Biochemist: The target is a HIT family protein from Actinomycetes: MSGRTPVTVVAETDAVLAFEHTHPSHPVHIVVMPKQHTPSLVDLGEGGDALLLKVLTVARDVAARVQEEHGAARVTANLGSYQESEHLHIHVTYGHQLESA

The starting antibody Fv, numbered sequentially along each chain, is: VH: EVKLEESGGGLVQPGGSMKLSCVASRFGVSVIGFNWVRQSPEKGLEWVAQIRSKTFNYATHYAESVKGRFTISRDDSKSSVYLQMNNLRAEDTGIYYCTGGGFINWGQGTLVTVSA VL: DIVMTQAAPSVPVTPGESVSISCRSSKSVKDTFLFNGLYWFLQRPGQSPQLLIYRLKIRNSGVPDRFSGSGSGTAFTLRISRVEAEDVGVYYCMQRGLTPNTFGAGTKLELK

Predicted structure:
Amino acid sequence: MSGRTPVTVVAETDAVLAFEHTHPSHPVHIVVMPKQHTPSLVDLGEGGDALLLKVLTVARDVAARVQEEHGAARVTANLGSYQESEHLHIHVTYGHQLESA
Amino acid sequence: EVKLEESGGGLVQPGGSMKLSCVASRFGVSVIGFNWVRQSPEKGLEWVAQIRSKTFNYATHYAESVKGRFTISRDDSKSSVYLQMNNLRAEDTGIYYCTGGGFINWGQGTLVTVSA
Amino acid sequence: DIVMTQAAPSVPVTPGESVSISCRSSKSVKDTFLFNGLYWFLQRPGQSPQLLIYRLKIRNSGVPDRFSGSGSGTAFTLRISRVEAEDVGVYYCMQRGLTPNTFGAGTKLELK
């Protein structure tokens, strides 16, 4: 967190951070993640199911807001070689996938 | 795609009342919010009121110029949004648009004329 | 309230050329919280407004890529490259961030 590119925070709790992706793949692209290191959706580390529930609660609230605005939202968690980092990211997206500029 | 159609506009005297309706073409509109926006030659486009979706407990918000006189409501079982307008004034004259989602879908508008 | 100013009431253009439409806000408009930011609408003659651009630069579904938005802080621009006849109408900016949402007075695009 410290020394990283600033992000636009959408929601934050003691355990969870939601922010706009800095390199979005879709017109709406929000990331929801635990603050405590959590390797993936299927490897929850020390935080366990309780932390996952907190993450999913924030993700649900963000997705509801996106759905209210656009009528739809997609919620995705990547695993294995689809992960770009070894920390759980829940992606909330809407719209057509953006083309590389 | 959500199609919206407003109705209920017309001529009304100052101090009178009128109720506008907006009917959406799709079931399942409970997941989106709605706004009323009005347009006049004098003030241009002006946001009037918002009603949020079911998930947000149908919360409502109003422009200061209409607060206490206008009430936005919705009936999701009828795919409808309403604007009850009371104690109408000349400055309320304009075309009233119903817009859904984040200003994505717009109806064709209904004309409200407040004139003695 | 945040005042949105479109200084040009009309902009003439020759078909096939590019045009820029300016909008200024009385306070900084940021695209930093979910769906806040600067929006652009087109109202063609006899029609209701239609959303072109939301959150400064994101094109609404079905909007051609010849429409692009840019700017920051208090100064914003809608660029229309290779203008076509169906682009005639009034272009409005709107800020969405501090309540109430507020619109500019519009800029009419006229073909020469």

Structural biologist: All structures and outcomes here are computed predictions, with no binding measurements behind them.

Biochemist: What does heavy S53I do in CDR-H2?

Structural biologist: It is predicted to bind better and becomes the template. Serine's side-chain hydrogen bond to target E68 disappears, while the backbone bond and packing remain. Isoleucine may cover the glutamate's carbon stem more fully.

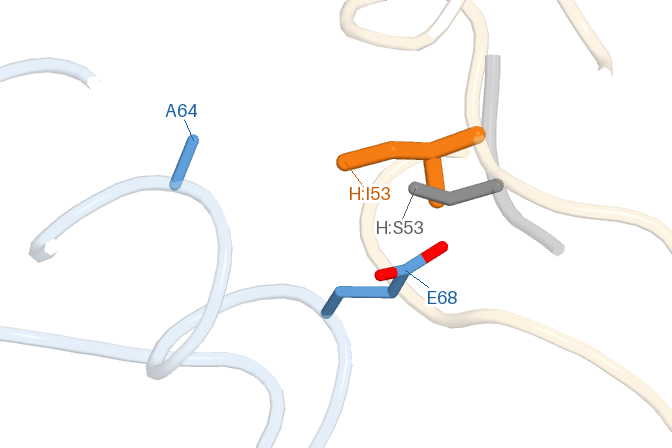
Heavy S53I near target A64 and E68, with the old side chain gray, the new one orange and target residues blue. In every panel, a dashed line is a polar contact in that particular model; the text follows the consensus of the predictions, so the two can differ.

Biochemist: And next door, heavy R52K?

Structural biologist: That is expected to reduce affinity sharply, so arginine stays. Arginine forms a salt bridge with target E68, which lysine only grazes. Positive charge alone seems insufficient without arginine's reach and broad tip.

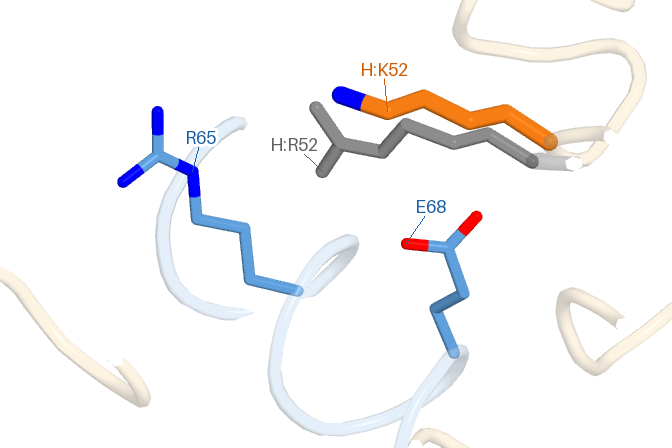
Heavy R52K with target R65 and E68.

Biochemist: What about heavy R52N and G101D with light D31Y and T32S?

Structural biologist: This candidate is predicted to bind far worse and is dropped. It has no reliable placement, so its contacts are unknown. Asparagine cannot form a salt bridge with target E68, and aspartate adds negative charge near target E68 and E69, but neither can be singled out.

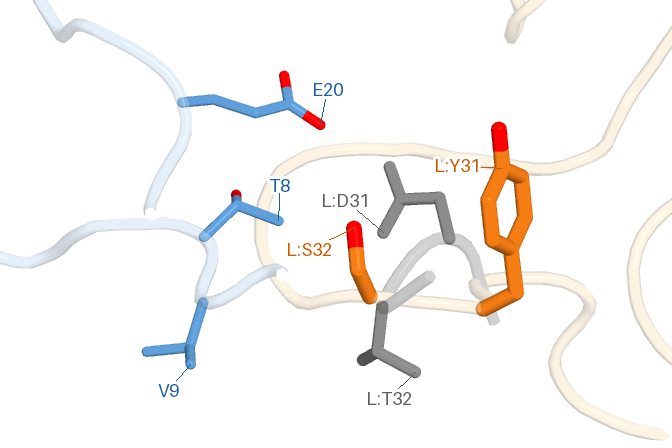
Light T32S and D31Y overlaid on the template's pose, near target T8, V9 and E20.

Biochemist: How does heavy I32L fare with light K30P, N36K and I58Y?

Structural biologist: Together they are expected to enhance affinity, and all enter the template. Light K36 now meets target E69, and light Y58 rests against target P27 and L98, where isoleucine only brushed P27. Heavy L32 loosens its contact with target E68, and light P30 makes no lasting contact. Elsewhere, heavy V31 and light F33 gain backbone hydrogen bonds to target E68 and E20 respectively, while light L34 and F35 lose packing. No single substitution can take the credit.

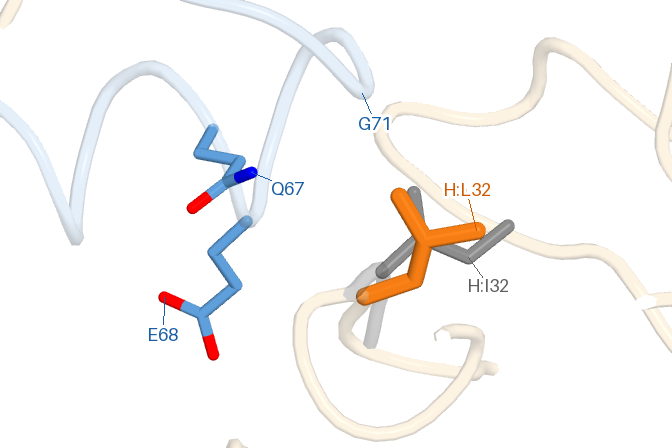
Heavy I32L with target Q67, E68 and G71.

Biochemist: What happens with light F35K in CDR-L1?

Structural biologist: It is predicted to bind better, and the template adopts it. Neither side chain steadily touches the target, so direct contacts don't explain this. Neighboring light L34 regains packing against target R65, perhaps through an adjustment of the loop.

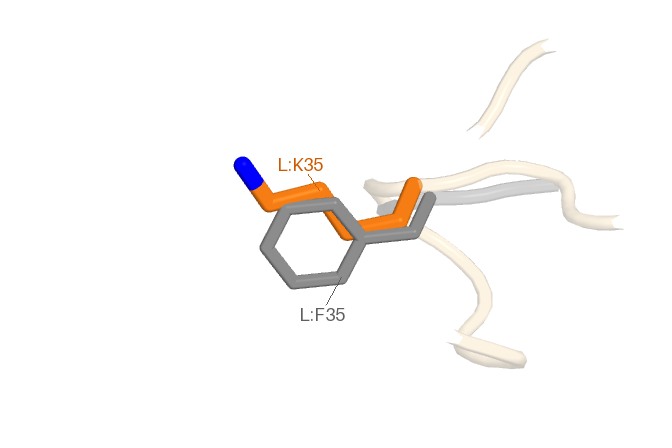
Light F35K, with no target residue close enough to show.

Biochemist: And heavy R52K, F56R and I104K plus light F33K?

Structural biologist: A large loss of affinity is expected, with no dependable pose, so the template stands. In the template, heavy F56 covers target A64, R65 and E68, heavy I104 meets target H70, and light F33 lies on a largely greasy patch including target V10, V28, I30 and V66. Charges probably suit those spots poorly, though R52K is already damaging alone.

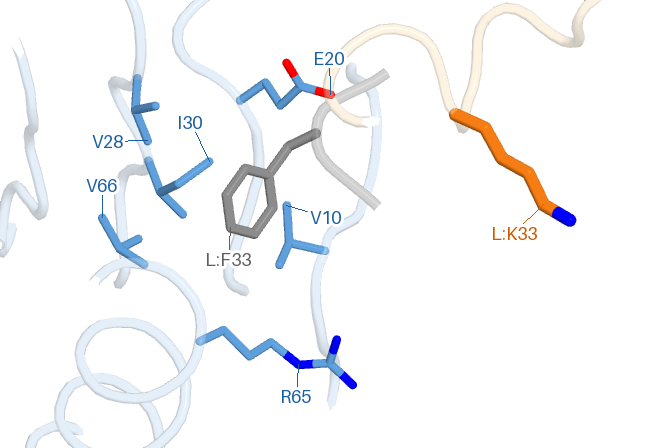
Light F33K overlaid on the template's pose, near target V10, E20, V28, I30, R65 and V66.

Biochemist: What comes of heavy T55I, G102H and I104L with light T32A?

Structural biologist: They are predicted to bind much worse and are set aside. Heavy I55 adds target R60 to its contact with A64, and heavy L104 still meets target H70. However, light A32 only skims target T8, and heavy H102 loses glycine's backbone hydrogen bond to target E69. That bond is a plausible cause, though not isolated here.

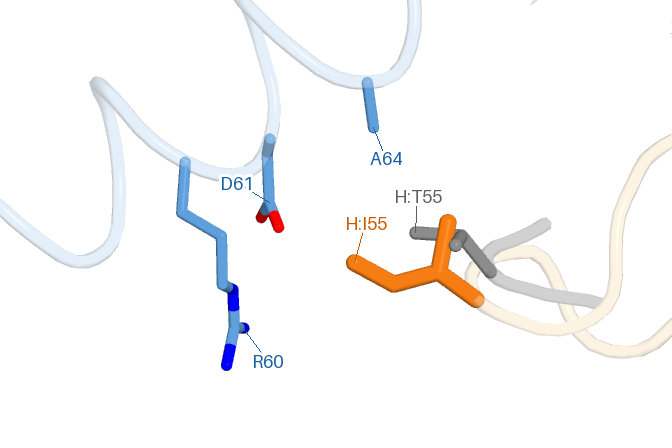
Heavy T55I with target R60, D61 and A64.

Biochemist: How about heavy G33A with light Y39R, Y54R and Y58V?

Structural biologist: This combination is expected to reduce affinity greatly and is not kept. Heavy A33 retains the backbone bond to target E68, and light R39 turns a hydrogen bond with target E69 into a salt bridge. Light R54 hydrogen-bonds to target H70, but the tyrosines' packing on target P27, H70 and L98 is essentially gone. The new polar contacts apparently cannot compensate.

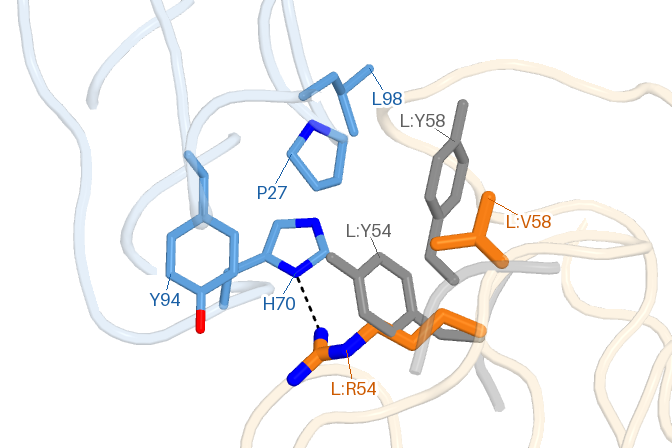
Light Y54R and Y58V with target P27, H70, Y94 and L98.

Biochemist: And light Y54V alone, in the framework?

Structural biologist: It is predicted to bind far worse, so tyrosine remains. Valine lacks the ring's contacts with target P27 and H70. Light Y58 also leaves target P27, and heavy G102 loses its bond to target E69, suggesting that this ring supports the surrounding interface.

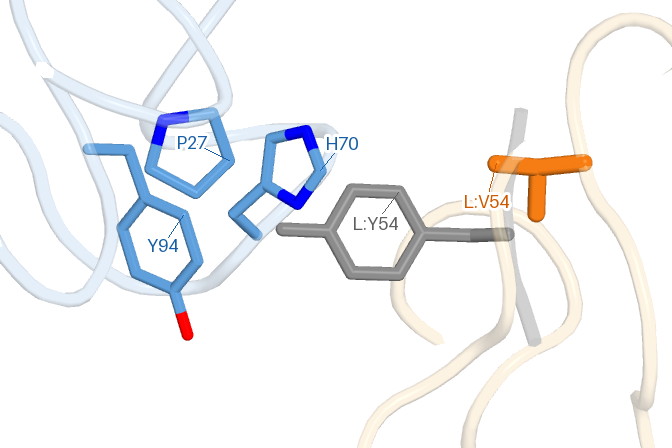
Light Y54V with target P27, H70 and Y94.

Biochemist: What about heavy L32F, F56W and G102Q with light L34F?

Structural biologist: Expected affinity falls steeply, and none is retained. Heavy F32 packs against target G71, and light F34 keeps leucine's partners. Heavy W56 gains a hydrogen bond to target E68 but leaves A64. Heavy Q102 touches target E69 without the backbone bond, again a suspect among several changes.

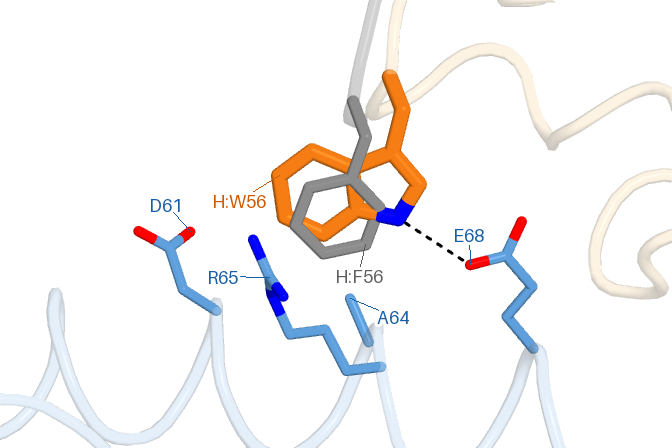
Heavy F56W with target D61, A64, R65 and E68.

Biochemist: What does heavy G33K do in CDR-H1?

Structural biologist: It is predicted to bind about as well, leaving the template unchanged. Lysine keeps the backbone bond to target E68 and adds packing and a salt bridge to E69. Meanwhile heavy R52 and light L34 lose packing on target E68 and R65 respectively, which may cancel the gain.

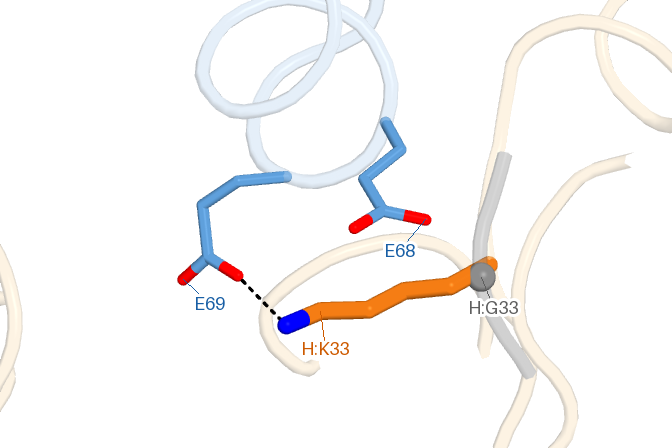
Heavy G33K with target E68 and E69.

Biochemist: And light R55Y in CDR-L2?

Structural biologist: That is expected to reduce affinity, so arginine stays. Tyrosine trades the salt bridge with target E20 for packing and a hydrogen bond at H70. Light T32 and L34 pick up hydrogen bonds to target E20, but light T32 and F33 lose packing. Neutral partners may serve that glutamate less well.

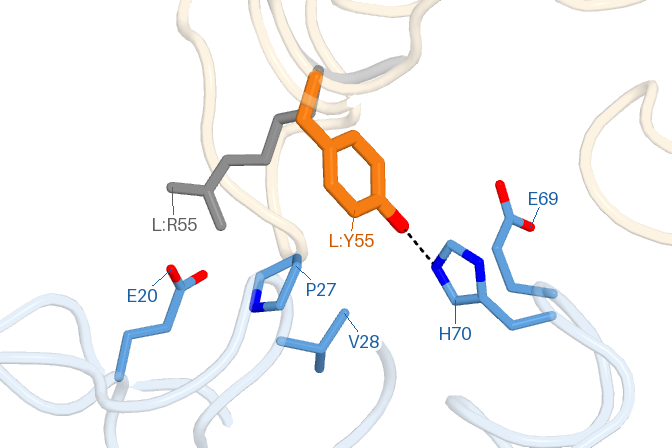
Light R55Y with target E20, P27, V28, E69 and H70.

Biochemist: How does light K36R compare?

Structural biologist: Predicted binding is essentially unchanged, and lysine is kept. Arginine preserves the packing on target E69 and adds a salt bridge. Light R96 already pairs with that glutamate, so another positive partner may add little.

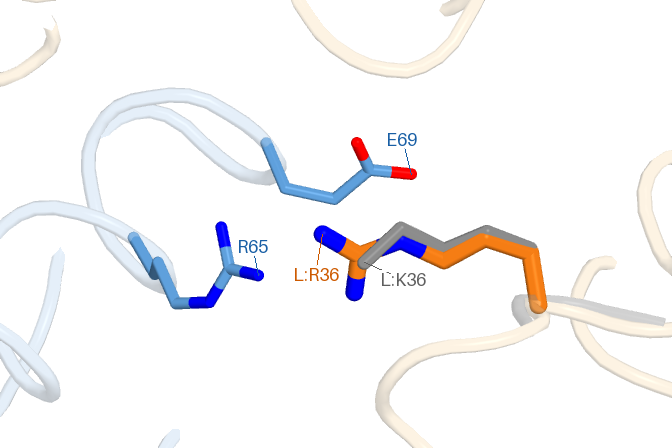
Light K36R with target R65 and E69.

Biochemist: What about light F33W?

Structural biologist: It is expected to leave affinity about level, so phenylalanine stays. Tryptophan still covers target V28, I30, R65 and V66 and gains a hydrogen bond to H70, but gives up packing on V10 and E20. Light L34 shifts, and light R55 swaps its salt bridge with target E20 for a bond to the P27 backbone. Gains and losses seem to balance.

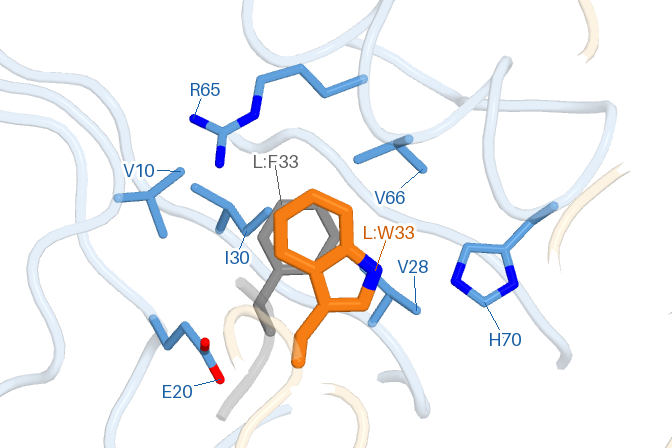
Light F33W with target V10, E20, V28, I30, R65, V66 and H70.

Biochemist: And heavy G102L in CDR-H3?

Structural biologist: This candidate is predicted to bind much worse, so glycine remains. Leucine touches target E69 but loses the backbone hydrogen bond, just as histidine and glutamine do. With the substitution isolated, the likely reading is that glycine's small size or flexibility lets the two backbones meet.

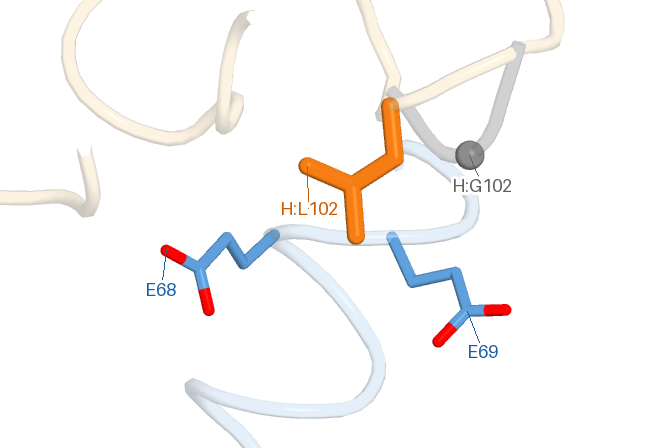
Heavy G102L with target E68 and E69.

Biochemist: What does heavy V31K do?

Structural biologist: No real change in affinity is expected, and valine is kept. Both residues pack against target Q67 and bond backbone to backbone with E68, an interaction that apparently depends little on the side chain.

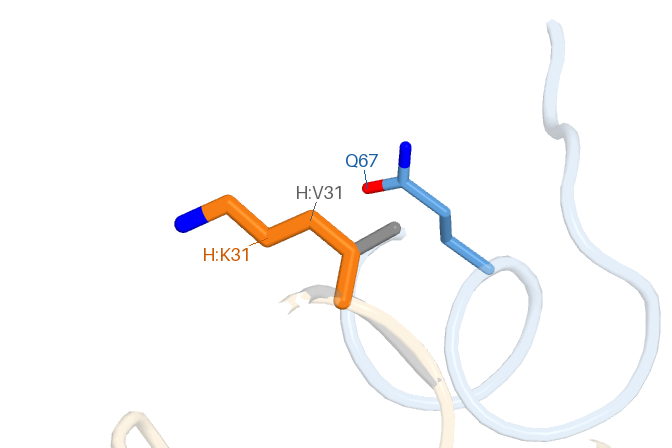
Heavy V31K with target Q67.

Biochemist: Which design comes out best overall?

Structural biologist: The template with heavy I32L and S53I and light K30P, F35K, N36K and I58Y. It has a confidently modelled interface and is predicted to bind far better than the start: VH: EVKLEESGGGLVQPGGSMKLSCVASRFGVSVLGFNWVRQSPEKGLEWVAQIRIKTFNYATHYAESVKGRFTISRDDSKSSVYLQMNNLRAEDTGIYYCTGGGFINWGQGTLVTVSA VL: DIVMTQAAPSVPVTPGESVSISCRSSKSVPDTFLKKGLYWFLQRPGQSPQLLIYRLKYRNSGVPDRFSGSGSGTAFTLRISRVEAEDVGVYYCMQRGLTPNTFGAGTKLELK

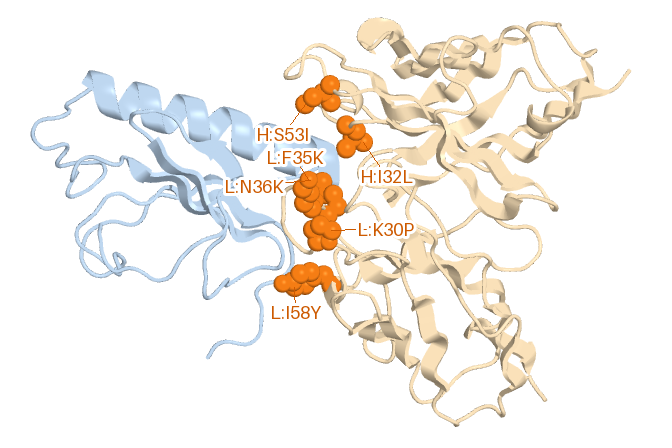
The final complex, with the target pale blue, the binder pale orange and side chains differing from the start as orange spheres.

Biochemist: So what does this target want from a binder?

Structural biologist: The predictions favor a close fit around the helix carrying target E68, E69 and H70. That means arginine at heavy 52 for the E68 salt bridge, isoleucine over serine at heavy 53, and glycine at heavy 102 for the backbone bond to E69. They also favor tyrosine at light 54 against target P27 and H70, and arginine at light 55 facing target E20. Either phenylalanine or tryptophan at light 33 suits the greasy patch around target V28, I30 and V66. Heavy F56 and light Y58 supply further aromatic packing, though neither is tested alone.

Lysine is tolerated at heavy 31 and 33 and preferred to phenylalanine at light 35, but extra salt bridges to target E69 bring no predicted gain. The changes to avoid are replacing heavy R52 or light R55, adding bulk at heavy 102, and removing the ring at light 54.